The target is the small subunit of nitrite reductase (NAD(P)H) from Streptomycetaceae.

Target sequence: MTAPTAPARTLVEIHDGTTWVPVVAYEELTPGRGVPVLLGTEQIALYRDTAGRLYALDHRDPFSGAYVMARGLLGSRAGVPVVASPMYKQAFDLRTGECLDEEGGPEGTSARLRVWPVRTGPGPGPGPA

Starting antibody Fv, with VH and VL each numbered sequentially: VH: QVQLQESGPGLVKPSETLSLTCTVSGFSISDYNLHWVRQAPGKGLEWLGVILWLGFTFYNTPFTSRLTISVDTSKNQFSLKLSSVTAADTAVYYCARADGPVMAHWGQGTLVTVSS VL: EIVLTQSPDFQSVTPKEKVTITCRASQSVGNRLHWYQQKPDQSPKLLIKHASTLESGIPSRFSGSGSGTDFTLTINSLEAEDAATYYCQQNDEGQWTFGQGTKLEIK

Co-folded model of the target and the binder:
Amino acid sequence: MTAPTAPARTLVEIHDGTTWVPVVAYEELTPGRGVPVLLGTEQIALYRDTAGRLYALDHRDPFSGAYVMARGLLGSRAGVPVVASPMYKQAFDLRTGECLDEEGGPEGTSARLRVWPVRTGPGPGPGPA
Amino acid sequence: QVQLQESGPGLVKPSETLSLTCTVSGFSISDYNLHWVRQAPGKGLEWLGVILWLGFTFYNTPFTSRLTISVDTSKNQFSLKLSSVTAADTAVYYCARADGPVMAHWGQGTLVTVSS
Amino acid sequence: EIVLTQSPDFQSVTPKEKVTITCRASQSVGNRLHWYQQKPDQSPKLLIKHASTLESGIPSRFSGSGSGTDFTLTINSLEAEDAATYYCQQNDEGQWTFGQGTKLEIK
């Protein structure tokens, strides 16, 4: 059974700290994968999981300095939704940005991804609608 | 025990493709990042590229049009192909397994000479 | 592109001396800077990871320091077996690059 007809222009919006910014059409996102998007000068990894839920985290991997997080492996760990970096495998909580793998070395506890609020529009919540 | 061993032709003609294989043991290649590094005679180390544990590659910028790194998980091997070689590609070629960001395990190296 | 510049290129040293080798990155790499030793006709060997962490099995006379752009490898009381070429390596921004190397010879 196909989902009910969505509005022709279902857009994904990310909050930049001031306003909701449209970044991509929802139907262009592949379930189970991420894409990089720009929000001003910020590079953001935008994920759509297999259930259709959206998450937005920093695209820069803090352990490698590389802009690769959108290419990470989505999954779960003990019920926590995570993304594993394609670089060195550290897993990050998709909802909080916290690193679940406190790998050794001087950087261990400082490795957090910024979480960006994300939604679809026109949504039922506050914002443009 | 972690081991890596380079193999392939020691002599390659100019304009042809240099092709090397690294055979590994003691670990699964799909679990680690795998590098190729070379060293021209009397010169320093030059990083060529890496294939990540998820299959993505990064190449050193001058090599992006000529270099391919690939894996064969069924043989526990990964490979280097460098097209359109010249004498400047004469070097000892090393394969290496990374532990995270560092290349902690190296093969012994194999000399490849590009000569007519 | 991040460039690593080592100093000196070459140094002739006496056993038991303290030796300092520097590596400067063209932009900050945080602590993503590592040191390798290569003896003649051998593969490179990891010495120091993340600027200052000594790899298992490496003698304590080796140490590393620095962050950002300026890094130092120190050998406290050089031994004859330390005659080798030393390389710094960074792994920031999806690139692995080596410095040009520092060759140490024993007088």

All structures and binding outcomes here are computational predictions, and none has been measured.

## Mutant 1: VH D31E / VL E93N

Pairing VH D31E with VL E93N made predicted binding stronger than in the starting design. VH residue 31 hydrogen-bonded to target Lys89 through its backbone, and did so as either aspartate or glutamate. VL Asn93 likewise kept the main-chain hydrogen bond that Glu93 had made with target Ser64, but the shorter, neutral residue also settled against target Gly65.

That added packing suggested a contribution from VL, although the two mutations were not tested apart. Both were carried forward in the running best.

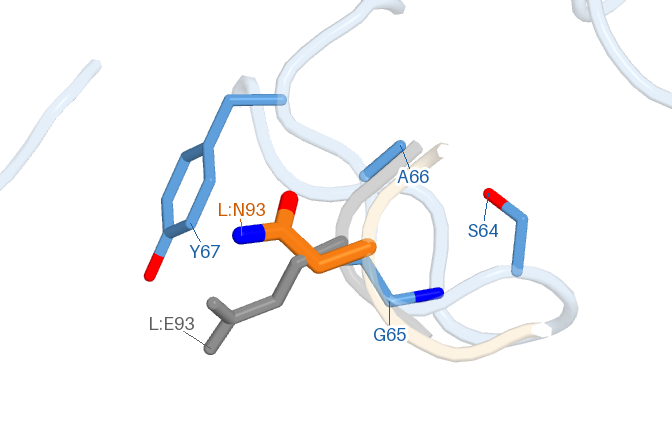
VL E93N is shown with the old side chain in gray, the new one in orange, and target Ser64, Gly65, Ala66 and Tyr67 in blue. Each close-up shows one of several predicted models, with close polar atoms joined by dashes; a bond that most other predictions lack is treated as absent in the text.

## Mutant 2: VL R32S

VL R32S left computed binding about where it was. In the running best, VL Arg32 lay against target Ser64, with its positive charge close to that of target Arg60. Serine made no lasting contact with the target at all. Losing the packing and relieving the repulsion may have roughly cancelled out, and the arginine stayed.

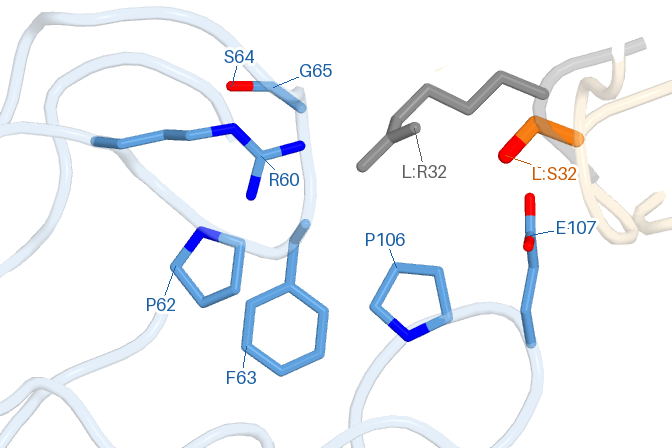
VL R32S is shown near target Arg60, Pro62, Phe63, Ser64, Pro106 and Glu107.

## Mutant 3: VH F58R

With VH F58R, computed binding went down sharply. VH Phe58 had rested on target Val68 and Met87, a nonpolar patch well suited to an aromatic ring. The mutant could not be placed reliably on the target, so the arginine's contacts were unknown. Most likely, the patch offered nothing to repay the cost of stripping water from a charged group. The phenylalanine was retained.

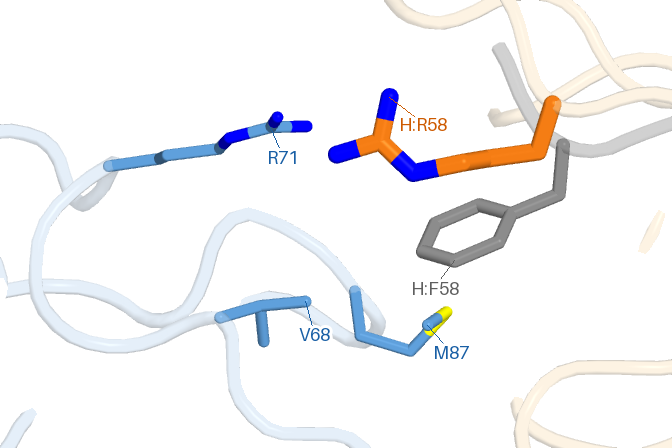
VH F58R is overlaid on the earlier design's pose, beside target Val68, Arg71 and Met87.

## Mutant 4: VH W53L / VL N91R

The combination of VH W53L and VL N91R was computed to be highly unfavorable and was dropped. VH Trp53 had covered target Ala84, Pro86 and Lys89 while hydrogen-bonding to the target backbone at Ser85 and Pro86. VL Asn91 had made a hydrogen bond to target Tyr88.

No trustworthy bound arrangement emerged for the mutant. Leucine lacks both the broad face and the NH donor of an indole, and arginine is much longer than asparagine, so either mutation could have done the damage.

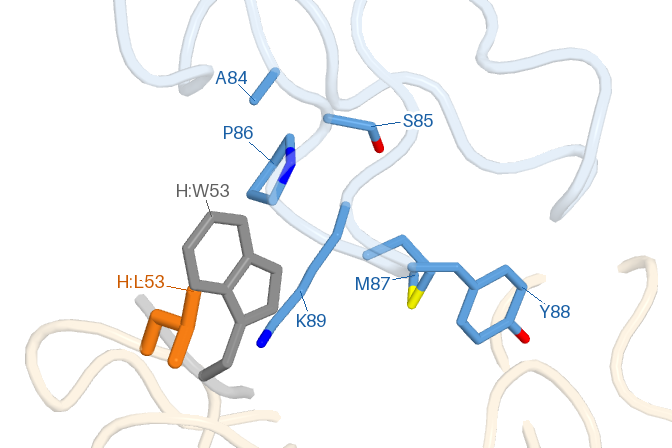
VH W53L is superimposed on the earlier design's pose, along the target segment from Ala84 to Lys89.

## Mutant 5: VL N93W

Predicted binding was much weaker with VL N93W. The main-chain hydrogen bond to target Ser64 survived, but the tryptophan leaned on target Tyr67, whereas the asparagine had sat against target Gly65.

An aromatic pairing can look attractive, and these contacts alone did not explain so large a loss. One reading, consistent with the earlier glutamate too, was that a compact residue fitted best this close to the target loop. VL Asn93 remained in the running best.

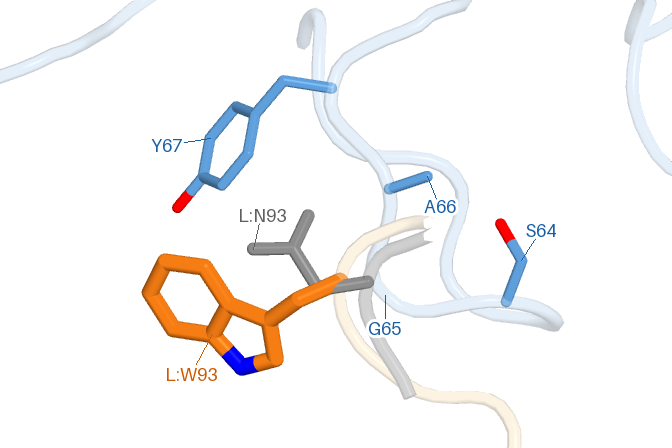
VL N93W is shown with target Ser64, Gly65, Ala66 and Tyr67.

## Mutant 6: VH G100R

VH G100R was expected to hurt binding and was not kept. VH Gly100 had only grazed target Tyr88. The arginine reached further, lying against target Tyr88 and Lys89 and hydrogen-bonding to the backbone of that tyrosine.

The extra contacts therefore did not account for the result. Perhaps a positive charge beside target Lys89 was costly, or perhaps the CDR-H3 loop relied on backbone angles that glycine adopts more easily than other residues.

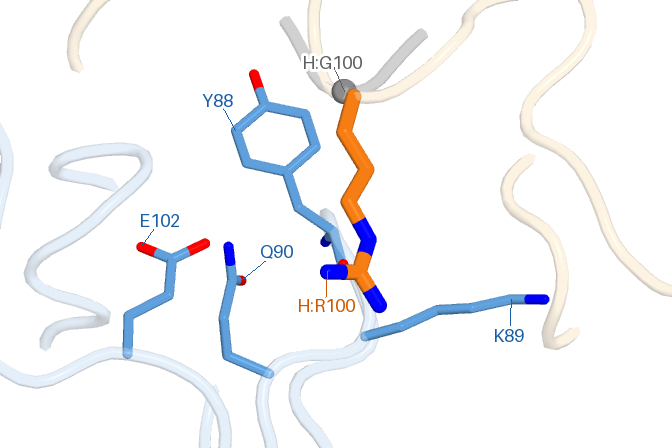
VH G100R appears alongside target Tyr88, Lys89, Gln90 and Glu102.

## Mutant 7: VL R32L

Computed binding went down with VL R32L. Leucine removed the like-charge pairing with target Arg60, but it gave up the packing against target Ser64 and merely brushed target Phe63.

Since serine had been tolerated here, losing the arginine was unlikely to be the whole cause. A branched, greasy side chain may have suited this partly polar spot less well than either a small hydroxyl or a long, flexible charged chain. The running best kept VL Arg32.

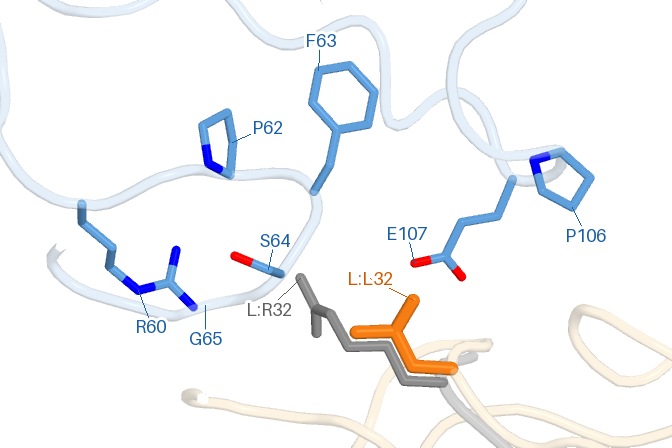
VL R32L is drawn with target Arg60, Phe63, Ser64 and Glu107 among its neighbors.

## Mutant 8: VH W53I / VL W96Y

Together, VH W53I and VL W96Y made predicted binding far weaker. In the running best, VH Trp53 spanned the target surface around Pro86, and VL Trp96 lay against target Tyr88. The mutant's position on the target was too uncertain to assign new contacts.

Isoleucine cannot supply an indole's hydrogen bond or flat surface, and tyrosine offers a smaller ring. This second large loss involving VH Trp53 raised suspicion about that position without isolating it. Both tryptophans stayed.

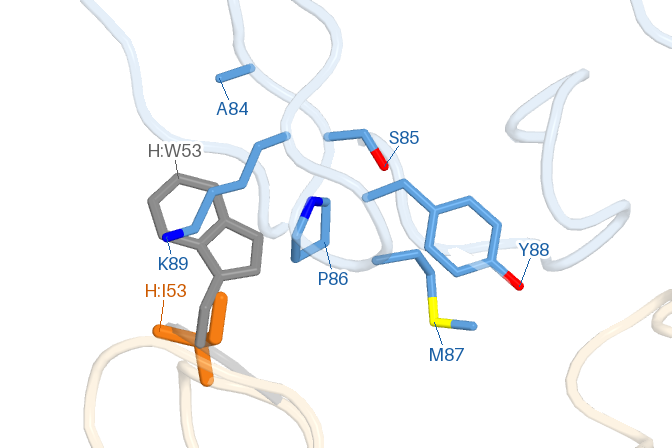
VH W53I is shown against target residues Ala84 through Lys89.

## Mutant 9: VL N31M

VL N31M was computed to be essentially neutral. Methionine rested against target Glu107, just as asparagine had. A polar amide and a nonpolar thioether served about equally well, which suggested that this contact depended little on specific chemistry. The running best was unchanged.

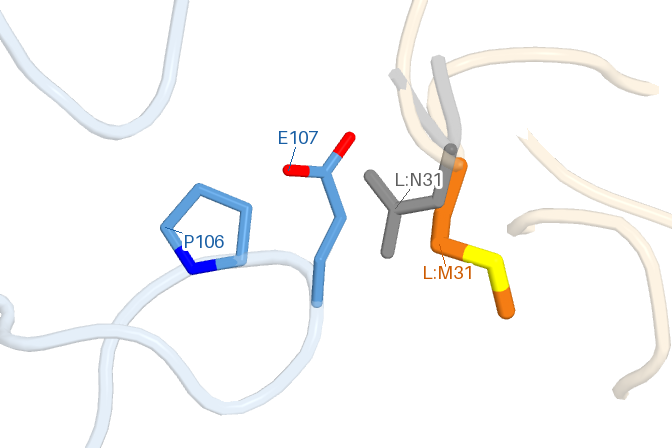
VL N31M is shown next to target Pro106 and Glu107.

## Mutant 10: VH L52Q

The single mutation VH L52Q was expected to hurt binding badly. VH Leu52 had made hydrophobic contact with target Met87, and with glutamine there the complex could not be modelled with confidence.

Glutamine is similar to leucine in size, so polarity was the likelier problem: an amide pressed against methionine would have few good hydrogen-bond partners. The result echoed VH F58R, which had also replaced a nonpolar neighbor of target Met87. The leucine was kept.

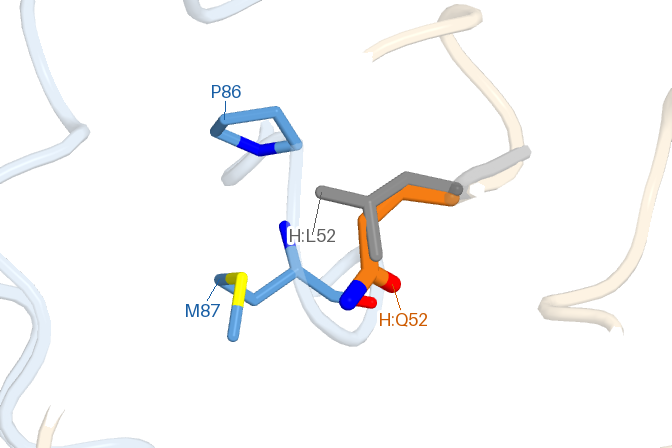
VH L52Q is drawn with target Pro86 and Met87.

## Mutant 11: VH W53H/P101W

For VH W53H/P101W, computed binding fell steeply, and neither mutation was carried forward. VH Trp53 had supplied packing and hydrogen bonds around target Pro86, while VH Pro101 had sat against target Tyr88. The prediction gave no dependable picture of what replaced those contacts.

Histidine is aromatic and can donate a hydrogen bond, but it has less reach and area than tryptophan. Replacing the proline, meanwhile, added bulk and removed a restraint on CDR-H3. Either change could have been responsible.

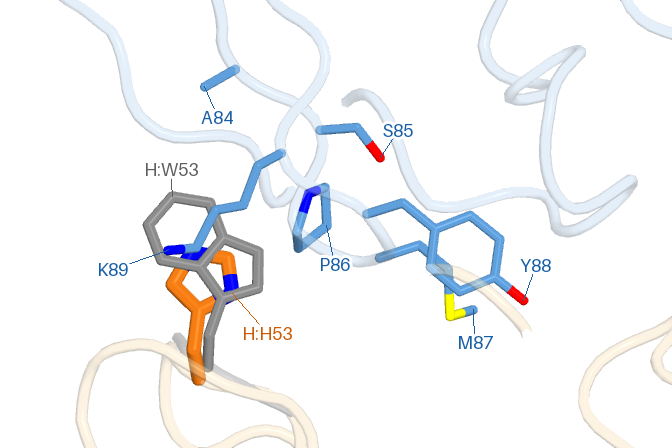
VH W53H is placed on the earlier design's pose, with target residues Ala84 through Lys89.

## Mutant 12: VH E31D / VL D92Y

Computed binding went up when VH E31D, a return to the starting residue, was combined with VL D92Y. The backbone hydrogen bond from VH residue 31 to target Lys89 again persisted. VL Asp92 had made only glancing contact with target Ser64 and Gly65, whereas the tyrosine packed against that glycine, whose lack of a side chain lets a ring approach the backbone.

The neighboring CDR-L1 loop also gained contacts. VL Asn31 formed a main-chain hydrogen bond with target Pro106, and VL Arg32 lay against the same proline while hydrogen-bonding to the backbone of target Phe63. The tyrosine may have helped seat VL on the target, though its effect was not separated from the VH reversion. This double mutant became the running best.

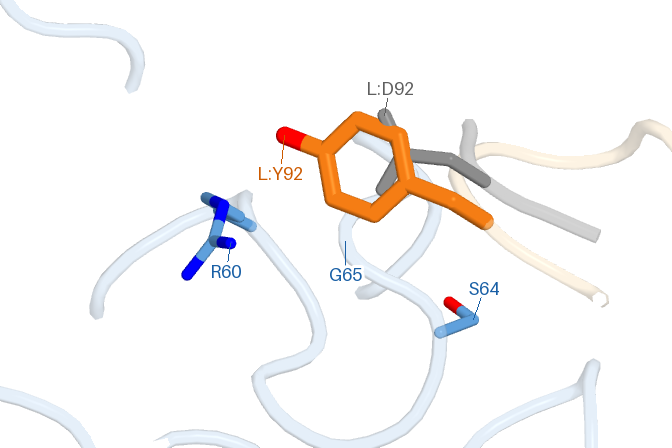
VL D92Y is shown near target Arg60, Ser64 and Gly65.

## Mutant 13: VL N91D

VL N91D was computed to be favorable and joined the running best. Aspartate hydrogen-bonded to target Tyr88 as asparagine had, so no new partner explained the gain. The two residues have nearly the same shape, but a carboxylate is a stronger acceptor than an amide and may have made a better bond to the tyrosine hydroxyl.

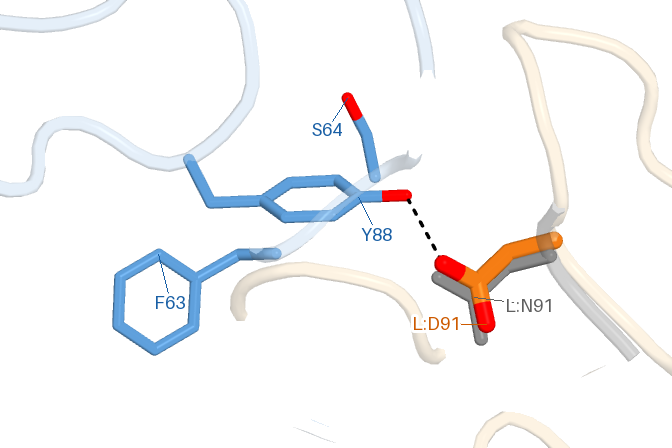
VL N91D appears with target Phe63, Ser64 and Tyr88.

## Mutant 14: VL W96L

Predicted binding was weaker after VL W96L. The tryptophan had pressed against target Tyr88, while leucine kept no consistent contact with the target. The smaller side chain was still hydrophobic but apparently lacked the reach, so VL Trp96 was retained.

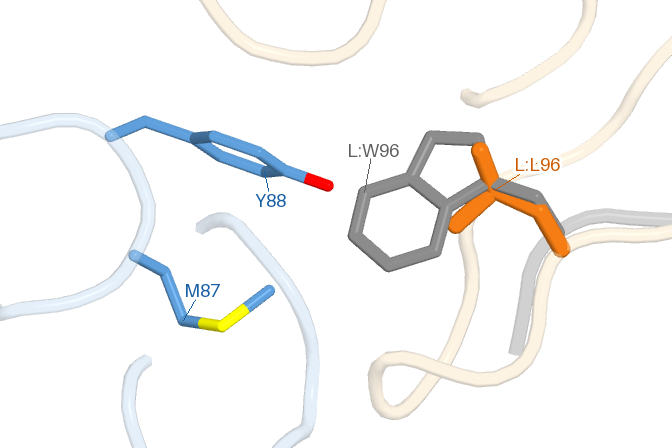
VL W96L is shown beside target Met87 and Tyr88.

## The best design

Mutant 13 was the best overall, with a confidently modelled interface and predicted binding far stronger than at the start. Because VH residue 31 had returned to aspartate, its only net changes were VL N91D/D92Y/E93N, side by side in CDR-L3.

Final sequence: VH: QVQLQESGPGLVKPSETLSLTCTVSGFSISDYNLHWVRQAPGKGLEWLGVILWLGFTFYNTPFTSRLTISVDTSKNQFSLKLSSVTAADTAVYYCARADGPVMAHWGQGTLVTVSS VL: EIVLTQSPDFQSVTPKEKVTITCRASQSVGNRLHWYQQKPDQSPKLLIKHASTLESGIPSRFSGSGSGTDFTLTINSLEAEDAATYYCQQDYNGQWTFGQGTKLEIK

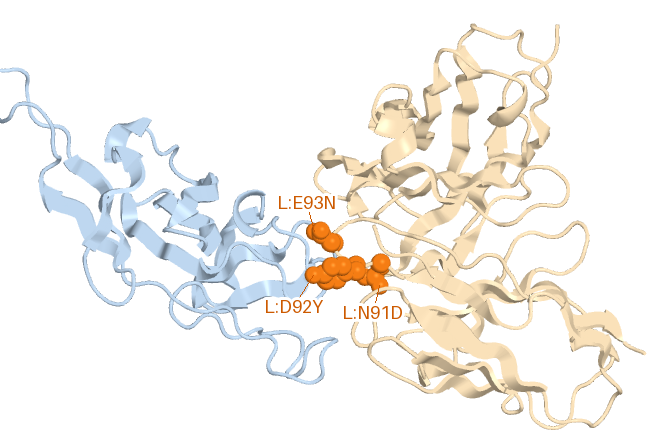
The whole final complex is shown with the target in pale blue, the binder in pale orange, and the side chains that differ from the start as orange spheres.

## What this target wants from a binder

The predictions favored a largely nonpolar grip around target Pro86 and Met87. VH Leu52 and Phe58 covered the methionine, and a polar or charged replacement at either site was very costly. VH Trp53, Leu54 and Phe56 gathered around the proline, while VH Asp31, Asn33 and Trp53 hydrogen-bonded along the same target segment. A large aromatic donor seemed preferred at VH 53, although that residue was only ever changed alongside another.

At target Tyr88, the favored combination was a short acidic acceptor at VL 91 and a large ring at VL 96, with VH Gly100 and Pro101 left in place. Against target Ser64 and Gly65, the best computed design had an aromatic residue at VL 92 and a compact, neutral amide at VL 93, each introduced as part of a pair. CDR-L1 was more forgiving when tested, accepting methionine at VL 31 and serine at VL 32.

The predictions argued against polar side chains facing target Met87 from VH 52 or 58, arginine at VH 100, tryptophan at VL 93, and leucine at VL 32 or 96. They favored preserving the hydrophobic VH core and adjusting the size and charge of the CDR-L3 residues beside it.